# Designing a minibinder against a xylose isomerase domain-containing protein

The target was a xylose isomerase domain-containing protein from Bacillales.

Target sequence: MSYLSVSTWSLHRLLGPLRWTQWDAETGTHVTLEQEQPEVLSLLELPREAAGRGYAALEVCHFHFPATDPAYLGRLREAFAAAGISFDTLLLDYGDLTSGDERRRAADVEFIRRWIGYASLAGAKQIRVVAGEAQPDDEEALRLSAGTLASLAAYASEHGVRVVTENFKPLTSTADSCLKLRSLAGEQVGFITDFGNFKSPAKYEELAAAIPGSVSVHAKANYDENGFPDEEEYLRCLEQVRAAGYNGAVVLIYDGPGDMWEGLERIRKIVEPYL

Starting binder: SAKIALEDFAEMYKRFANSPDDEFLRDFLRDFFGDVSPEDGLAFLLGLSDDELYDRLKKAYDKLKKYIDKSTSKDNMQEYNEILFLLSKAMERL

Predicted starting complex, target first:
Amino acid sequence: MSYLSVSTWSLHRLLGPLRWTQWDAETGTHVTLEQEQPEVLSLLELPREAAGRGYAALEVCHFHFPATDPAYLGRLREAFAAAGISFDTLLLDYGDLTSGDERRRAADVEFIRRWIGYASLAGAKQIRVVAGEAQPDDEEALRLSAGTLASLAAYASEHGVRVVTENFKPLTSTADSCLKLRSLAGEQVGFITDFGNFKSPAKYEELAAAIPGSVSVHAKANYDENGFPDEEEYLRCLEQVRAAGYNGAVVLIYDGPGDMWEGLERIRKIVEPYL
Amino acid sequence: SAKIALEDFAEMYKRFANSPDDEFLRDFLRDFFGDVSPEDGLAFLLGLSDDELYDRLKKAYDKLKKYIDKSTSKDNMQEYNEILFLLSKAMERL
């Protein structure tokens, strides 16, 4: 049975600063860069708000975390539990498992391992790890990334967290590369299919190929300048979900202008018949 | 040094200068590097005086910051913030 979820990206203009992770090659370390956003709603308040609006689950981007100490992560876990809403996925929006810089690659793996620990403490079921920025036809990069993902998945399993990846960034930007990577990484690595991250004329065939076996679907529409979805395009994507017999989270991603809750409601009405 | 940050920035140019997916990023990078090869663009920038380079970096920084502040899509936002960081690093080293 499919259920309604939402990504914190859909609400980012309400959730305070965005804390982007960057590699600083000069120091050989990661730094955090803040992008200002109003904090109308804290991350700790979000589970109750989402539950009250009828969402069954959340996926949370790492750049919305204001802290990662165990006390804060415990409070986040309690906020989800109190609201009766699932913390499905910590979306780790940093890392390049295919970087040509071996020092960066090793540091990124260590960064990901730390966030696996944070995901465990916060009660996330899974963590999304970006597969890499190498080109999708780079067979060696596919093998490297898949091997690293499998190793991370083994580590994460010891902490009760599943590693998943996504058709996000260049390495997994085609259905062919997604399927190759998934085969190489094995069943221990889950997969998220995002409607908006296949951009070729073959998009709907790519969705049909990638959605089977996915553990989460990101229902991101193409939005016009007023925040209205291209409904025909969106329905064609949803038809691929239905045709696959998909059961799981259908995660709303609104990334248009204006009031983000209103944008979410516009696409929710389109998605609800498919749940 | 400014050179290191500019070399990293030139790698971004190499990756995105011909991208059909992000017209702003493509045009931004081409404009900053002079719409020539990454090697020639980098050489041009390293040939500028510190004052000329600083002014160019500052203009690019302000333009990109303004674009980031009005953007709604997560697509390439990580890359925009990386470029902003590299511009800032280059300015600090001058």

All structures and binding effects described here were computed rather than measured.

## The binder's loop and helix 5

The first variant was K74E+N81Q. In a binder loop, K74 lay against target W9 and F63 and paired with D93, close to the like-charged R128. In helix 5, N81 touched target W20 and hydrogen-bonded to Q35. Taken together, the substitutions were predicted to favor binding, and the variant became the incumbent. E74 formed a salt bridge with target K220 and a backbone hydrogen bond to D255, though it sat near the acidic D93. Q81 kept its predecessor's partners. The new pairing may have helped, but neither substitution was isolated.

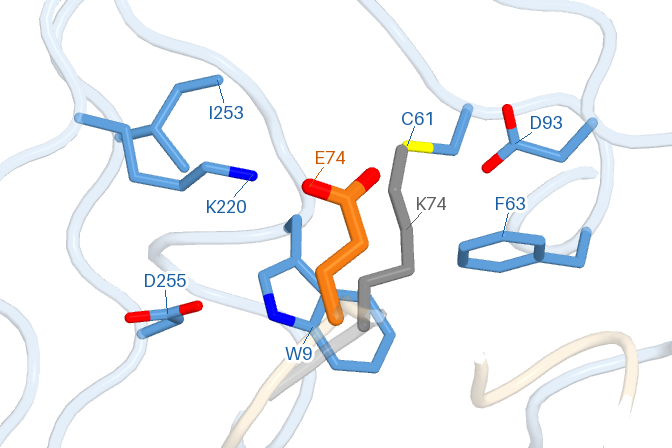
K74E near target W9, D93, K220 and D255, with the old side chain gray, the new one orange and target residues blue. Here and below, any dashes link polar atoms that lie close in one sampled model; some don't hold up in repeat predictions, and the text doesn't count them.

F85Y added a hydroxyl to a helix 5 ring that rested on target Q22, D24, V31 and L33. Predicted binding deteriorated, so F85 stayed. The tyrosine gained a hydrogen bond to target D24 but lost contact with Q22. A hydroxyl must shed water to enter an interface, and the new bond perhaps failed to repay that cost.

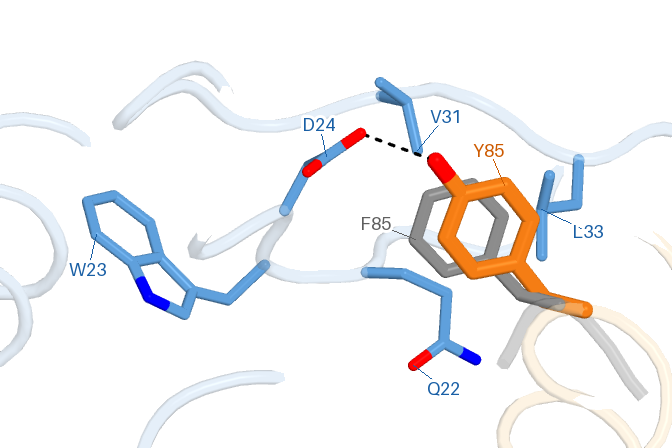
F85Y with target Q22, D24, V31 and L33.

Next came T72A+E74Y+Q81R. Loop residue T72 hydrogen-bonded to target W9 and D255 and touched G256 and P257. E74 paired with target K220, and Q81 met target W20 and Q35. This variant of the incumbent was predicted to be a far weaker binder and was dropped. A72 made no lasting contact, Y74 traded the salt bridge for contacts with target F63 and D93, and R81 retained both partners. Loss of the threonine's anchoring was a plausible cause, though not separable from the other changes.

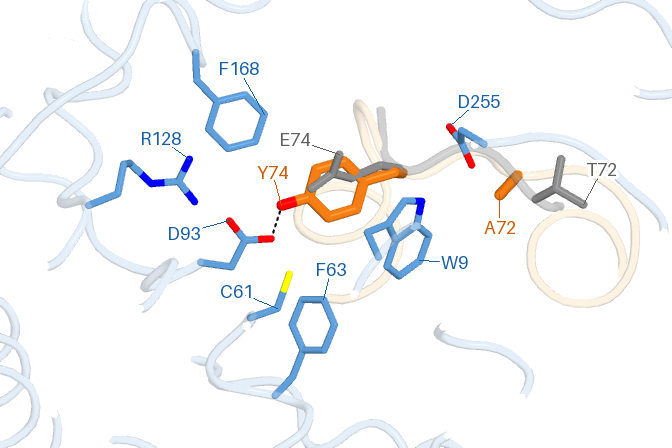
E74Y and T72A with target W9, F63, D93 and D255.

R15K+Y80K+Q81N altered a helix 1 arginine paired with target E133, a helix 5 tyrosine with no stable target contact, and the glutamine beside target W20 and Q35. As a set, these were predicted to disfavor binding, and the incumbent stood. K15 kept the salt bridge but lost the arginine's packing, while N81 kept its partners. Binder D75 also lost its salt bridge to target K220, and E74 its bond to target D255, so a loosened loop may have contributed.

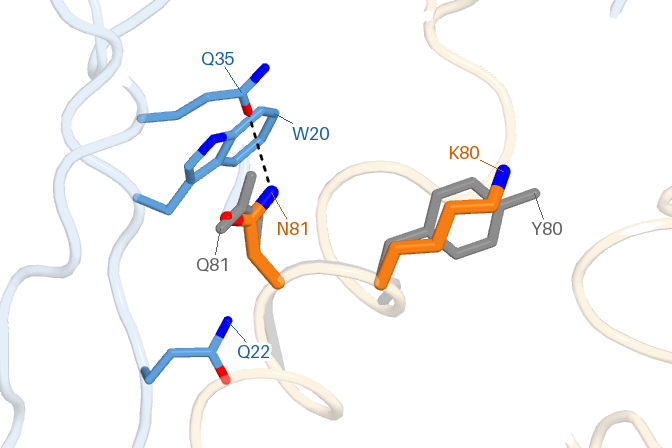
Q81N and Y80K with target W20, Q22 and Q35.

## Helix 1 and the periphery

I4L changed a helix 1 residue that only grazed target A25. Computed binding remained comparable, and I4 was retained. Leucine found no steady partner, suggesting that little depended on this side chain.

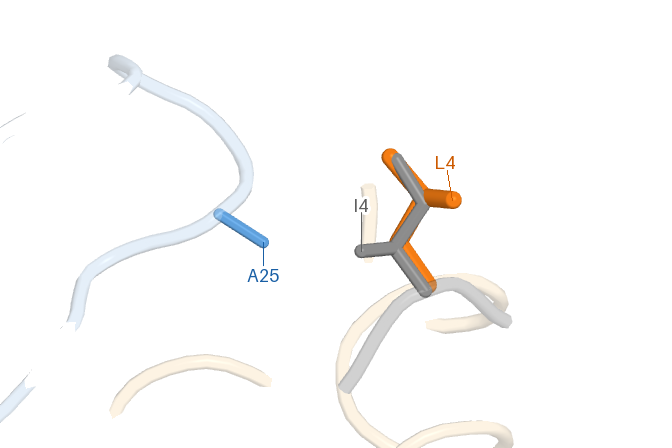
I4L with target A25.

L46E put a charge in helix 3, where leucine had no persistent contact with the target. The variant was modelled as a stronger binder and became the incumbent. E46 did not engage the target either, so the contacts did not explain the gain.

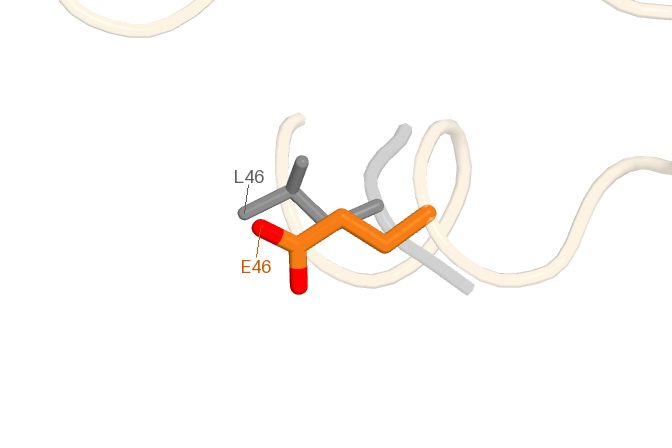
L46E, with no target residue near enough to draw.

D8Q+D69Q+Y80K involved D8 in helix 1, which brushed target A25, along with D69 in helix 4 and Y80, neither of which had a regular target partner. Together they were predicted to favor binding, and all three were carried forward. Q69 hydrogen-bonded to the backbone of target E36, while Q8 stayed marginal and K80 unengaged. The new bond, or the removal of negative charge near acidic target residues, may have helped. Y80K had now appeared in both a losing and a winning combination, leaving its own effect unknown.

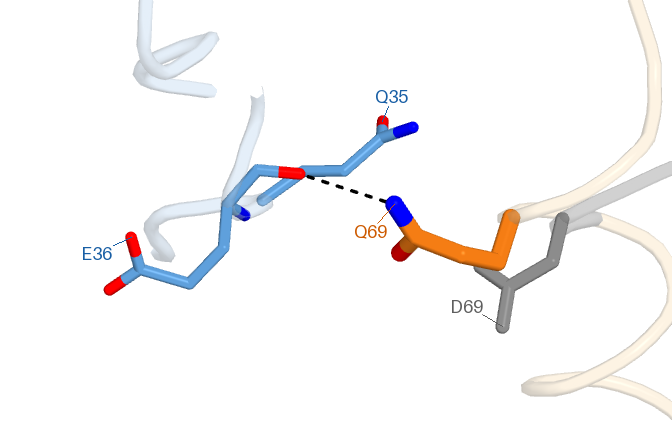
D69Q with target Q35 and E36.

## Around target W9, A25 and E26

Q8W+E74Y placed aromatic rings where Q8 skimmed target A25 and where E74 met target W9 and K220, near the acidic D194 and D255. Predicted binding remained comparable, and neither substitution was kept. W8 lay against target W23, A25, D101 and R104. Y74 touched target W9, F63 and F168 and hydrogen-bonded to D93. The added packing may have been offset by losing the salt bridge and binder Q69's hydrogen bond. Tyrosine's tolerance here also hinted that T72A or Q81R lay behind the earlier large decline.

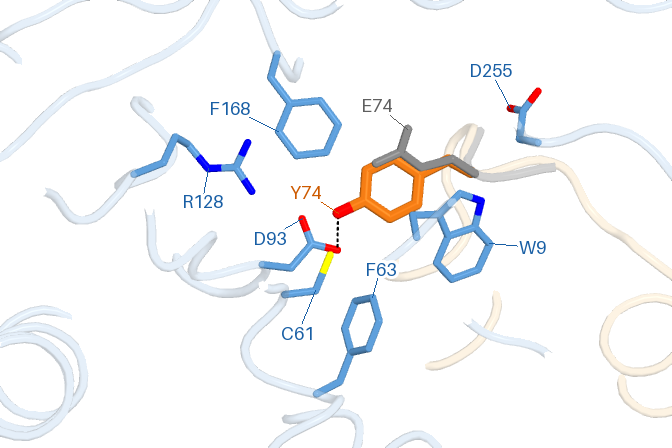
E74Y with target W9, F63, D93 and F168.

In D21R+T72Q+R93H, the original loop aspartate touched target K199, the threonine held target W9, R13, D255 and G256, and the helix 5 arginine paired with target E26. The variant was a weaker predicted binder than the incumbent and was set aside. R21 still touched target K199, bringing two basic residues together, and H93 replaced a salt bridge with a hydrogen bond. Q72 bonded to target R13 but lost the bonds to W9 and D255. Any of these could have hurt, although both variants lacking T72 had lost those same bonds.

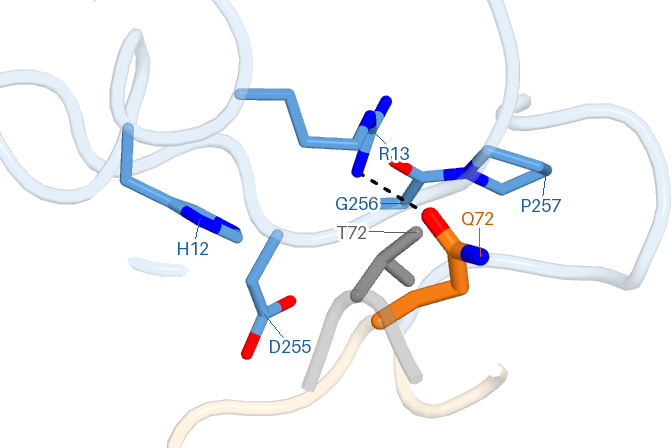
T72Q with target R13, D255, G256 and P257.

I4T introduced a smaller, polar residue where isoleucine now leaned on target E26. Taken on its own, it appeared binding-neutral in the prediction and was not adopted. T4 had no consistent contact, while binder A2 settled against target A25. As with leucine, the position seemed to contribute little.

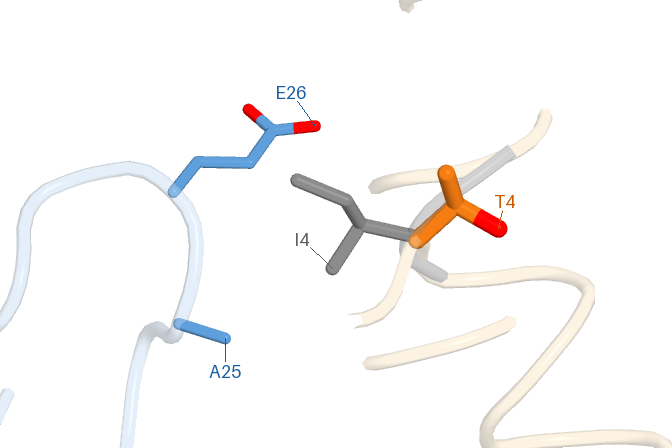
I4T with target A25 and E26.

E74K+Q81N restored two starting residues, replacing the glutamate paired with target K220 and the glutamine bonded to target Q35. Modelled binding remained comparable, leaving the incumbent in place. K74 again paired with target D93, and N81 touched target W20 without the hydrogen bond. Position 74 apparently could find a partner with either charge. Since reversing an earlier gain carried no clear cost, that gain may have depended on the surrounding sequence.

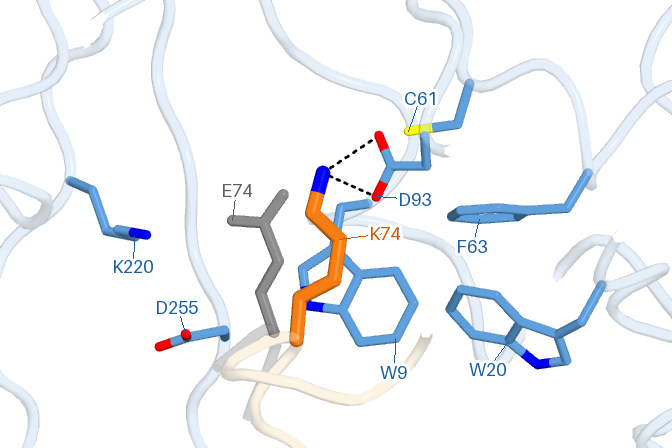
E74K with target W9, D93, K220 and D255.

Q8R+A90E changed the glutamine at the edge of target A25 and a helix 5 alanine with no stable target contact. The variant was predicted to be about as effective a binder as the incumbent, which stayed. R8 formed a salt bridge with target E133 but approached the positive R104, and E90 remained unengaged. Binder Q69 and R93 lost their bonds to the target, so gains and losses may have cancelled.

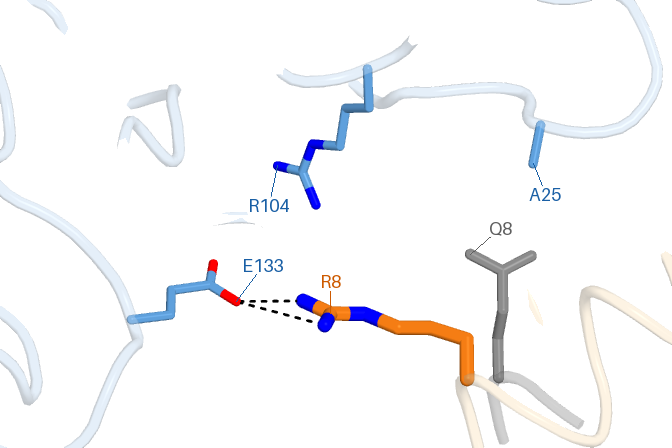
Q8R with target A25, R104 and E133.

## Around target W20, K169 and K220

M77S+E79D+K89I ran along helix 5. M77 rested on target W20, E79 paired with target K169 near E133, and K89 bridged target D24 and E26. In combination, the substitutions were predicted to disfavor binding strongly and were discarded. The binder could not be placed reliably, so its new contacts were unknown. Removing hydrophobic bulk, shortening an acidic side chain and deleting a positive charge may have weakened several supports at once.

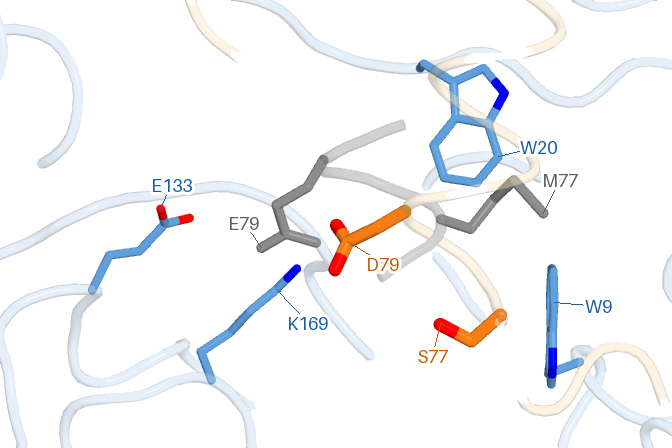
E79D and M77S with target W9, W20, E133 and K169.

E74S shortened the loop residue that touched target W9 and paired with K220. Expected binding remained comparable, and E74 was kept. Serine still touched target W9 and hydrogen-bonded to K220 and D255. These bonds, with less repulsion from nearby acids, probably made up for the salt bridge.

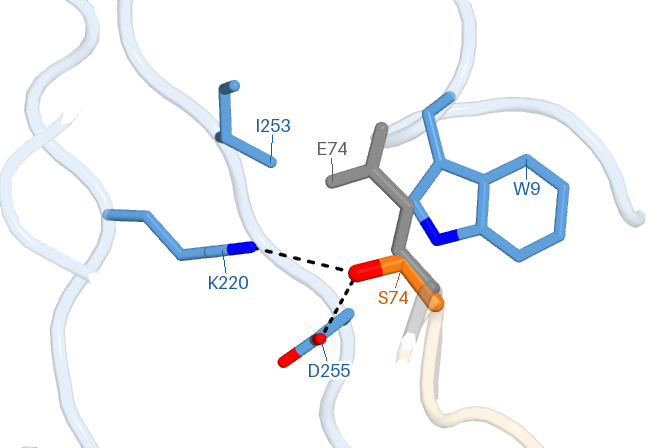
E74S with target W9, K220, I253 and D255.

Q81M removed the amide from a residue that lay on target W20 and bonded to Q35. The variant was computed to be a similarly effective binder and did not replace the incumbent. M81 touched target W20 and L33, while binder F85 lost its own contact with L33. The packing seemed to have been redistributed without net benefit.

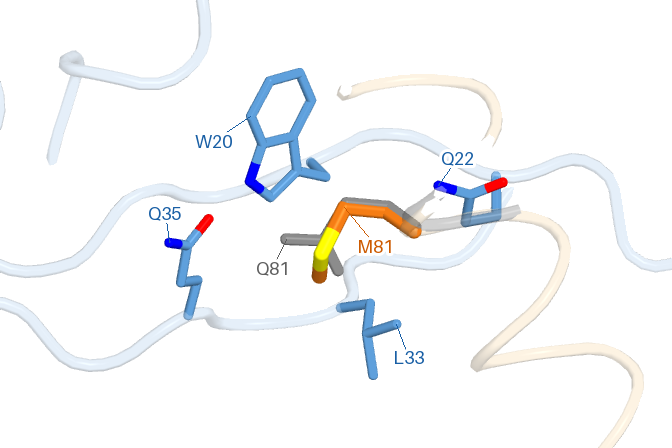
Q81M with target W20, Q22, L33 and Q35.

## The whole interface

The best design carried D8Q+L46E+D69Q+K74E+Y80K+N81Q. It was predicted to bind far better than the start, with a confidently modelled interface.

Final binder: SAKIALEQFAEMYKRFANSPDDEFLRDFLRDFFGDVSPEDGLAFLEGLSDDELYDRLKKAYDKLKKYIQKSTSEDNMQEKQEILFLLSKAMERL

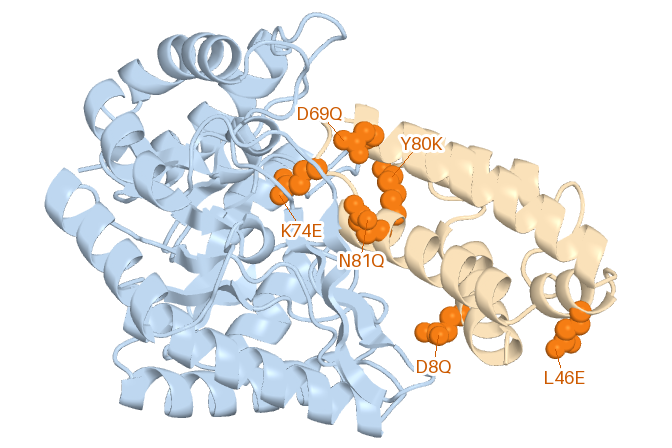
The final complex, with the target pale blue, the binder pale orange and side chains that differ from the start as orange spheres.

The predictions favored a binder with a small hydrogen-bonding residue, T72, anchoring its loop at target W9 and D255. Along helix 5, they favored a nonpolar ring, F85, against target V31 and L33, and hydrophobic M77 on target W20. The favored design also matched charges, with E79 facing target K169, K89 and R93 facing the target's acidic D24 and E26 patch, and R15 facing target E133. Of these positions, only F85 was tested alone. Binder D75, Q78 and E82 added polar contacts but were never varied.

At the periphery, the predictions favored E46, for unexplained reasons, and Q8, Q69 and K80 as a group. Binder positions 4, 74 and 81 accepted varied chemistry, and extra contacts from position 8 brought no evident gain in the combinations tried. The predictions argued against a hydroxyl on F85, and against combinations that gave up T72's hydrogen bonds or disturbed helix 5's packing and salt bridges together.